Scientist: The target is a DUF2087 domain-containing protein from Actinomycetota, possibly just one domain of it. Its sequence is: MVGAVALRWASADDLATSTGVRRRDVVRTLAPLVQAGLVTREGERYRLDEAAWRSVSQQLPQAAPPHPRIAFGMTSDEADVLGRFFTGQRLTEIPASWSKRLVVLERLALEFEPGRRYTEAEVNALLAPFHDDYASLRRHLVDEGLLDRDRGVFWRSGGRVV

The starting design is a 75-residue minibinder: NSSDYELPKGIRPSKNIIAWVELDKNKKATLAVLKDGKYYEKIYQFPKDSKDSVGELIIKSLILFDAFSEKIINQ

Predicted starting complex, target first:
């Protein structure tokens, strides 16, 4: 199998031109990557060490922060909780612990505009990008008083204002 | 197999700062920072007909990310 992408060397000048970043800032960004063995430098040219990148990616600690969009509107302690249950912008599981689940649910409630009414399909469409079991999320949001419902109509009834 | 999925990277330099960089298979780099409750985002679309390797796009994305995040973090 031959699927390798051809690796090309790039100069700091070429990188500065193509990114619009000053050459000195390009060099400053690359220096620690070269020192760590993630980028190879020969003279004025740089190249990604793909094997080193692959190896580091497999060894990265799992205490990754949540995506900034997920953390928006939440305290720094709440963002720590969100980081344990989100991968990027997707919720990997619904927390079993009530206190942690409430943090997740309060974040999800921010997707609903106060004063707007939603059909069940619209609620599902807002929740589905986060998790496959959006019906459970909808149920939990109602149970915690973050959404209210009447005859198929939902509205934001609790949670914080950001 | 998309070769650009290996870039998603988040860092938390301090309690009140979170930053992320992503590069998708459409050659779009998304740079995001949350600092002191404020959300900052910049999208950089590399030319779709670019002949850059995945490695070159990763390097360029990291350069863009460092410049963007340094500007936000140091303001």
């Amino acid at each position: 199998m031959v699927g390798a992408v051809a690796l090309r060397w790039a100069s700091a000048d070429d990188l500065a031109t193509s990114t619009g970043v000053r050459r000195r800032d390009v060099v400053r960004t690359l220096a620690p990557l070269v020192q760590a063995g993630l980028v190879t430098r020969e003279g004025e040219r740089y190249r990604l060490d793909e094997a080193a990148w692959r190896s580091v990616s497999q060894q990265l600690p799992q205490a990754a922060p949540p995506h900034p969009r997920i953390a928006f509107g939440m305290t720094s302690d709440e963002a720590d909780v969100l980081g344990r249950f989100f991968t990027g912008q997707r919720l990997t599981e619904i927390p079993a612990s009530w206190s942690k689940r409430l943090v997740v649910l309060e974040r999800l409630a921010l997707e609903f505009e106060p004063g707007r009414r939603y059909t069940e399909a619209e609620v599902n469409a807002l929740l589905a990008p986060f998790h496959d079991d959006y019906a459970s999320l909808r149920r939990h949001l109602v149970d915690e008083g973050l959404l209210d419902r009447d005859r198929g109509v939902f509205w934001r009834s609790g949670g914080r204002v950001v | 197999n998309s070769s650009d999925y290996e870039l998603p990277k988040g860092i938390r330099p301090s309690k009140n700062i979170i930053a992320w960089v992503e590069l998708d298979k459409n050659k779009k780099a998304t740079l995001a920072v949350l600092k002191d409750g404020k959300y900052y985002e910049k999208i950089y679309q590399f030319p779709k007909d670019s002949k850059d390797s995945v490695g070159e796009l990763i390097i360029k994305s990291l350069i863009l990310f460092d410049a963007f995040s340094e500007k936000i973090i140091n303001q």

What does the site look like?

Colleague: One part of the target offers a largely hydrophobic surface, including Leu15, Val21, Leu48 and Trp53, which meets the binder's helix. Another, with Pro65, Pro66, Pro68 and Phe72, meets its strands, with charged Arg69, Asp77 and Asp80 nearby. All structures and outcomes here are computed, and no affinity is measured.

Scientist: What comes of Tyr44→His, on the binder's fourth strand?

Colleague: Predicted binding is essentially unchanged, so the starting design remains the working design. Tyrosine hydrogen-bonds to the backbone of target Ser18, while the shorter histidine finds no lasting partner. That bond appears dispensable.

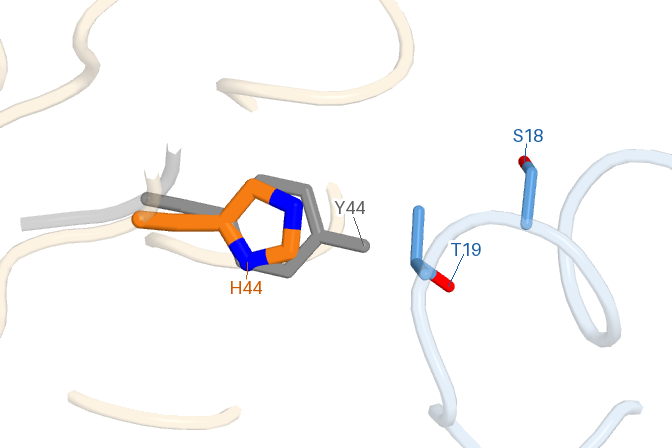
Tyr44→His beside target Ser18 and Thr19, with the old side chain gray, the new one orange and target residues blue. Each close-up shows one of several predicted models, with close polar atoms joined by dashes; the description keeps to bonds found in a majority of the models.

Scientist: And Arg12→His, in a binder loop?

Colleague: The calculation strongly disfavors it, and it is dropped. Arginine rests against target Pro65, hydrogen-bonds to the Ser76 backbone and forms a salt bridge with Asp80. Histidine, shorter and mostly neutral, keeps none of this. Binder Lys15 also loses target Ser76 and Asp77.

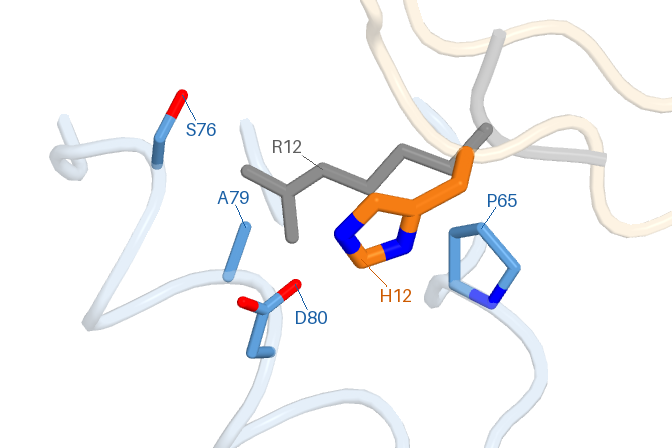
Arg12→His with target Pro65, Ser76, Ala79 and Asp80.

Scientist: What about Arg12→Lys?

Colleague: That makes little difference to predicted binding, and arginine stays. Lysine still reaches target Pro65, hydrogen-bonds to Ser76 and pairs with Asp80, although binder Lys15 loses its salt bridge to Asp77. Together, these steps suggest that position 12 needs length and positive charge.

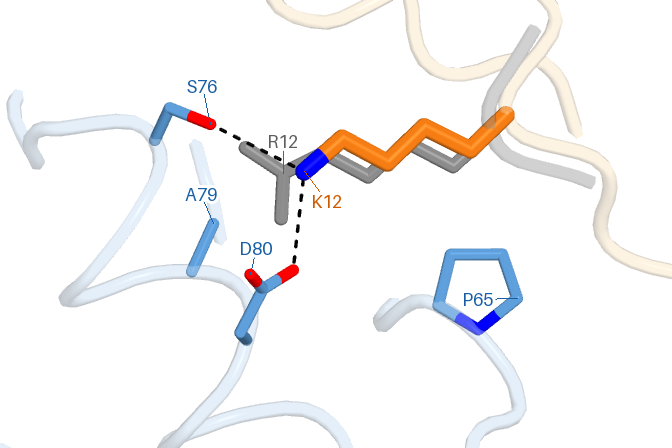
Arg12→Lys with target Pro65, Ser76, Ala79 and Asp80.

Scientist: How does Glu56→Val fare, in the binder's helix?

Colleague: It is predicted to stabilize the complex and joins the working design. Glutamate lies against target Arg8 without forming a salt bridge, whereas valine touches both Arg8 and Ala10. Binder Lys51 and Ser53 gain backbone hydrogen bonds to target Leu7, though binder Tyr44, Ile63 and Ala67 lose some contacts. A compact nonpolar side chain may let the two loops settle together.

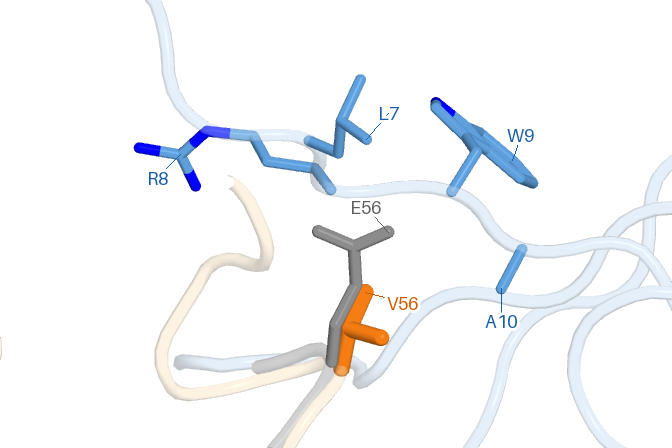
Glu56→Val with target Leu7, Arg8, Trp9 and Ala10.

Scientist: What does Glu6→Tyr do on the binder's first strand?

Colleague: The calculation is indifferent, so glutamate remains. It only grazes target Trp53 and Ser57, and tyrosine merely brushes Trp53. The ring seems too peripheral to add useful packing.

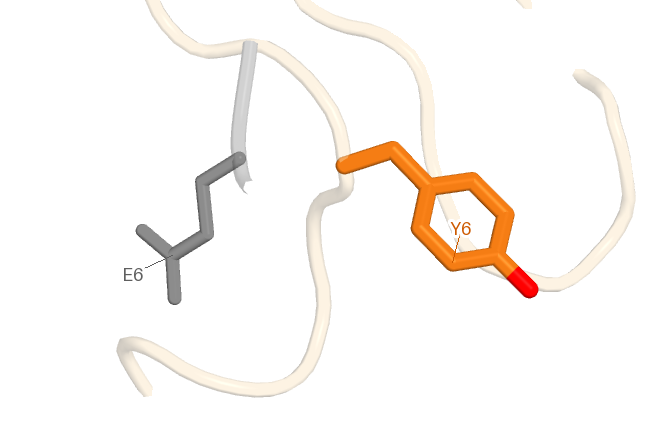
Glu6→Tyr, with no target residue close enough to be drawn.

Scientist: Back in the helix, what about Ile58→Arg?

Colleague: This is predicted to impair binding severely and is rejected. Isoleucine nestles against target Leu48 and Trp53. With arginine, the binder cannot be placed reliably, so its new contacts are unknown. Burying a charge against that hydrophobic patch is probably costly.

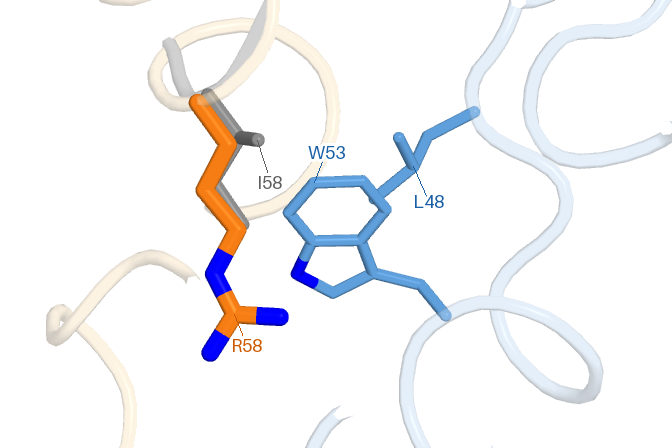
Ile58→Arg, laid onto the earlier design's pose, with target Leu48 and Trp53.

Scientist: Suppose Glu41→Gln on the fourth strand comes with Lys60→Arg in the helix?

Colleague: The pair is computed to be highly unfavorable, and neither is kept. Neutral glutamine gives up the salt bridge from Glu41 to target Arg69. Arginine preserves Lys60's hydrogen bond to target Ser18 and its contact with Thr19, but loses Leu15. Binder Arg12 and Lys15 also shed contacts. Either replacement, or both, could be responsible.

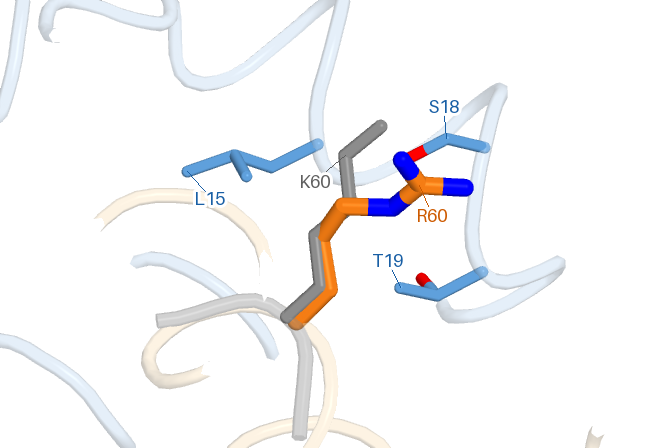
Lys60→Arg with target Leu15, Ser18 and Thr19.

Scientist: And Asp66→Ser, farther along the helix?

Colleague: Predicted binding holds about level, and aspartate stays. Both side chains touch target Thr29 and hydrogen-bond to it, so a small polar group seems sufficient, charged or not.

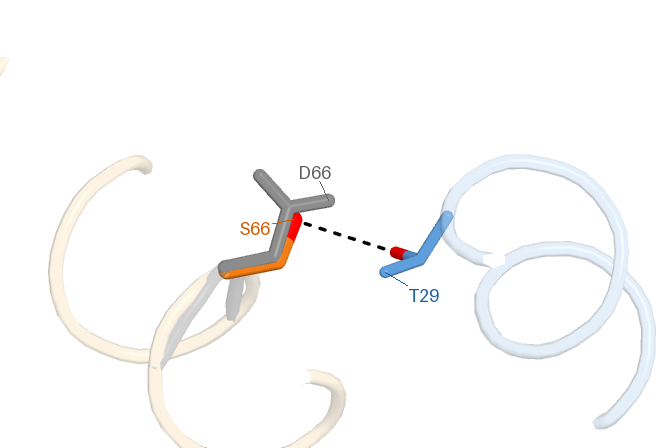
Asp66→Ser with target Thr29.

Scientist: What happens with Glu70→Gln, a helical turn later?

Colleague: It is neither favored nor disfavored, and is not adopted. Glutamate's salt bridge with target Arg28 disappears with nothing in its place, as does the hydrogen bond from binder Tyr39 to target Arg69. A salt bridge near the interface's edge may be worth little, since water competes for both charges.

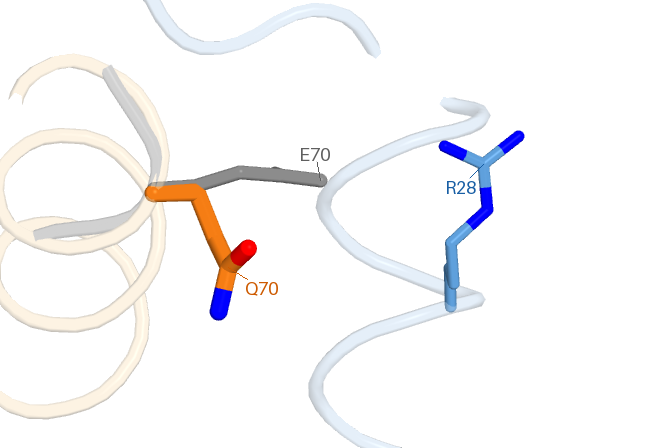
Glu70→Gln with target Arg28.

Scientist: How about Lys51→Trp with Ser53→Leu, in the loop before the helix?

Colleague: Together they are predicted to destabilize the complex greatly, so both are discarded. The new side chains touch target Leu7, and leucine also meets Arg8, but the original residues' hydrogen bonds to the Leu7 backbone vanish. The binder shifts, and its Arg12 loses its bonds to target Ser76 and Asp80. Added bulk may disrupt the backbone pairing, though neither replacement can be blamed individually.

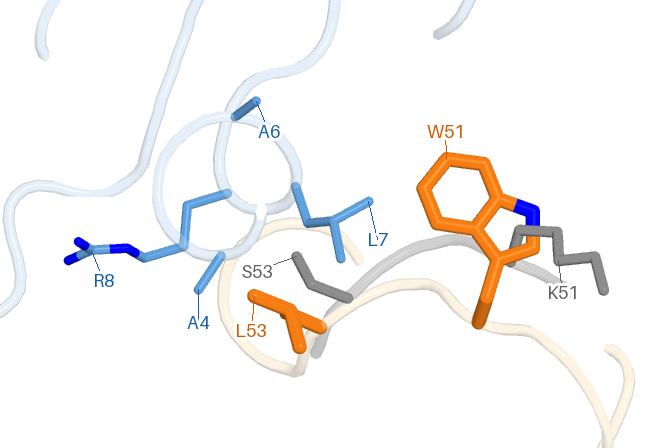
Lys51→Trp and Ser53→Leu with target Ala4, Ala6, Leu7 and Arg8.

Scientist: And Asp52→Asn, between those two?

Colleague: Predicted binding is sharply reduced, so aspartate is retained. It only skims target Ala6 and Leu7, and asparagine skims Leu7. Far away, binder Arg12 loses target Pro65 and its bond to Ser76. The local contacts don't explain so large an effect; aspartate might help shape the loop.

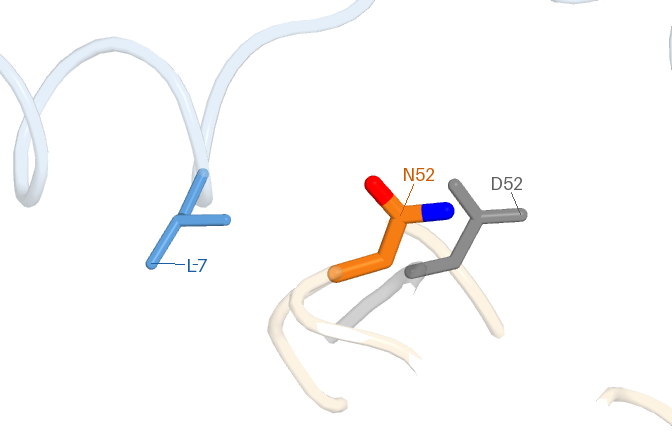
Asp52→Asn with target Leu7.

Scientist: What of Pro8→Val on the binder's first strand, with Asn16→Asp in a loop?

Colleague: The calculation favors this pair, and both enter the working design. Neither proline nor valine engages the target consistently, and aspartate trades asparagine's hydrogen bond to target Ser76 for a glancing touch. In the helix, binder Ile63 regains target Thr29 and Ala67 regains Val21, while Val56 loses Ala10 and Ile59 loses Leu30. These exchanges give no clear explanation, and the credit cannot be divided.

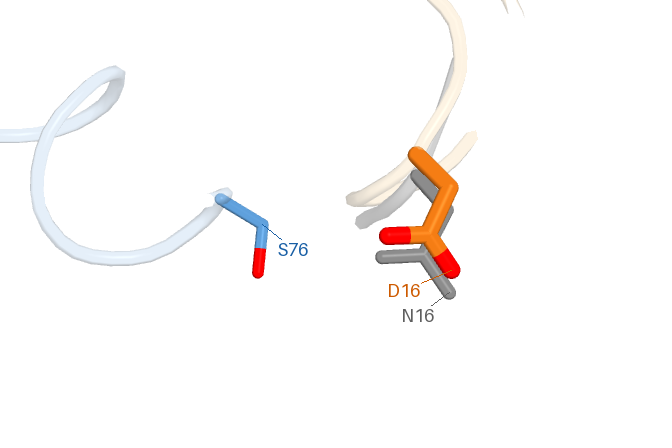
Asn16→Asp with target Ser76.

Scientist: How does Glu6→Tyr behave in this background?

Colleague: Again predicted binding is about the same, and glutamate stays. Neither side chain maintains contact with the target, consistent with a position outside the core interface.

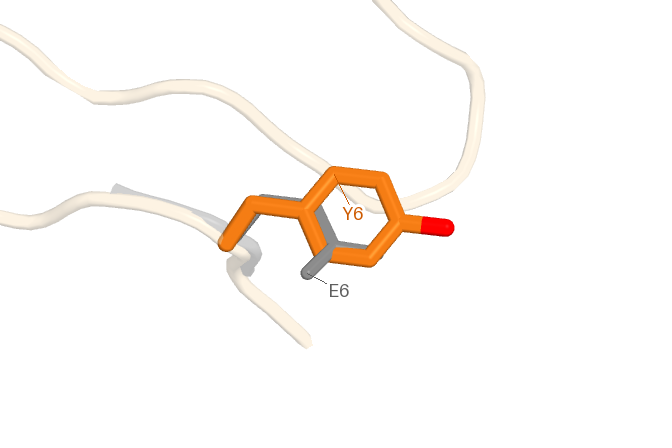
Glu6→Tyr in the updated design, with no target residue near enough to be drawn.

Scientist: What if Val56→Glu restores the original residue?

Colleague: That is computed to be unfavorable, so valine is kept. Both touch target Arg8, but with glutamate, binder Lys51 and Ser53 lose their hydrogen bonds to the Leu7 backbone. Valine wins here even without touching Ala10, which suggests that its benefit lies in supporting the loop pairing.

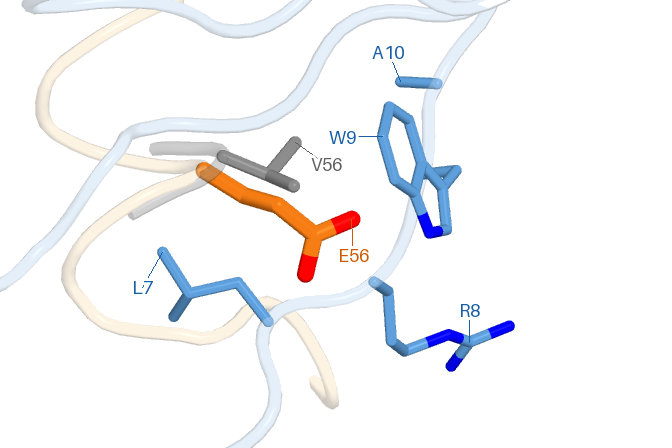
Val56→Glu with target Leu7, Arg8, Trp9 and Ala10.

Scientist: And Ala19→Leu with Tyr39→Leu, on the second and fourth strands?

Colleague: Predicted binding is improved, and the working design takes both. Leu39 covers target Pro68, Arg69 and Phe72 as tyrosine does, minus the hydrogen bond to Arg69, and binder Glu41 now also leans against Arg69. Ala19 grazes target Pro68, while Leu19 has no persistent contact. Leu39 may fit more snugly, or Leu19 may support the binder's fold; this step cannot distinguish them.

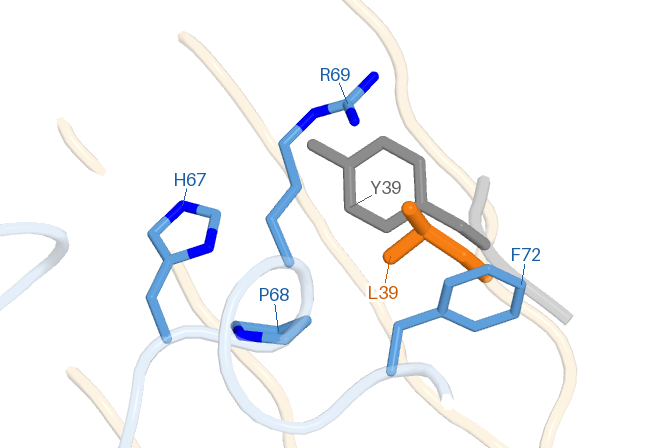
Tyr39→Leu with target His67, Pro68, Arg69 and Phe72.

Scientist: What about Trp20→Tyr on the second strand, together with Val56→Glu?

Colleague: The combination is strongly disfavored and set aside. Tryptophan spans target Pro65, Pro66, His67, Pro68 and Gly88, while the smaller tyrosine reaches only His67 and Pro68. Glu56 loses valine's contact with target Ala10, which this working design has recovered, and the backbone bonds to Leu7 break again. Glutamate alone causes a more moderate predicted loss, so the smaller ring probably adds to it, though the backgrounds differ.

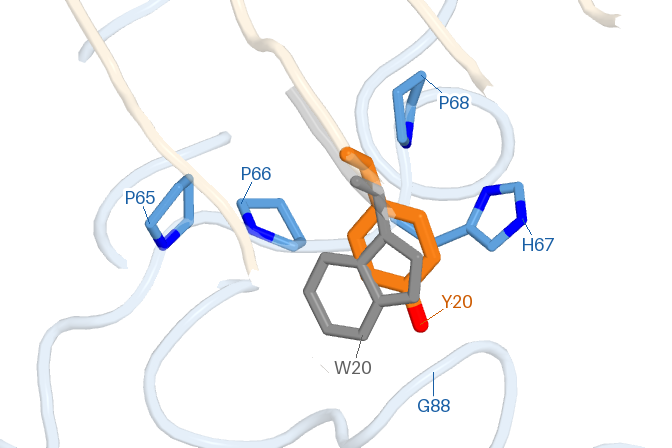
Trp20→Tyr with target Pro65, Pro66, His67, Pro68 and Gly88.

Scientist: Which design comes out best overall?

Colleague: The one carrying Pro8→Val, Asn16→Asp, Ala19→Leu, Tyr39→Leu and Glu56→Val. Its interface is modelled confidently, and predicted binding is greatly improved over the start. Its sequence is: NSSDYELVKGIRPSKDIILWVELDKNKKATLAVLKDGKLYEKIYQFPKDSKDSVGVLIIKSLILFDAFSEKIINQ

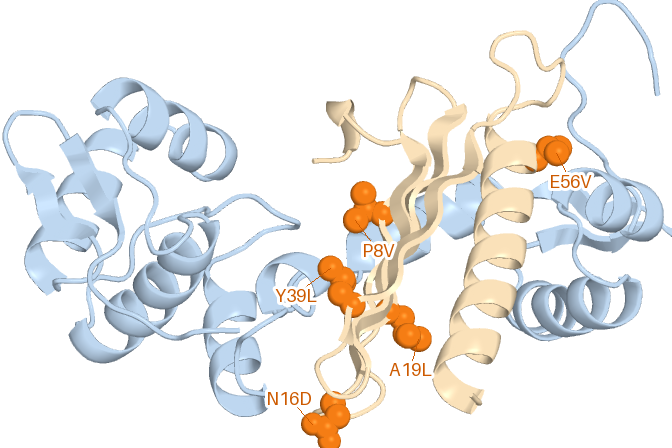
The final complex, with the target pale blue, the binder pale orange and side chains that differ from the start as orange spheres.

Scientist: So what does this target want from a binder?

Colleague: The predictions favor a hydrophobic helix face, with binder Ile58 against target Leu48 and Trp53, accompanied by Ile59, Leu62 and Ile63, which are untested. They favor compact, nonpolar valine at binder position 56, beside a Lys51, Asp52 and Ser53 loop that pairs with the backbone of target Leu7. Binder position 12 needs a long positive side chain for target Asp80. Over the target's prolines, the best design places broad Trp20 and nonpolar Ile18, Leu34 and Leu39. Binder positions 6, 44, 66 and 70 tolerate the replacements tried.

The calculations argue against histidine at 12, glutamate at 56, asparagine at 52 and arginine at 58. On evidence from pairs only, they also discourage bulky hydrophobic residues at 51 and 53, a smaller ring at 20, and giving up Glu41 and Lys60 together.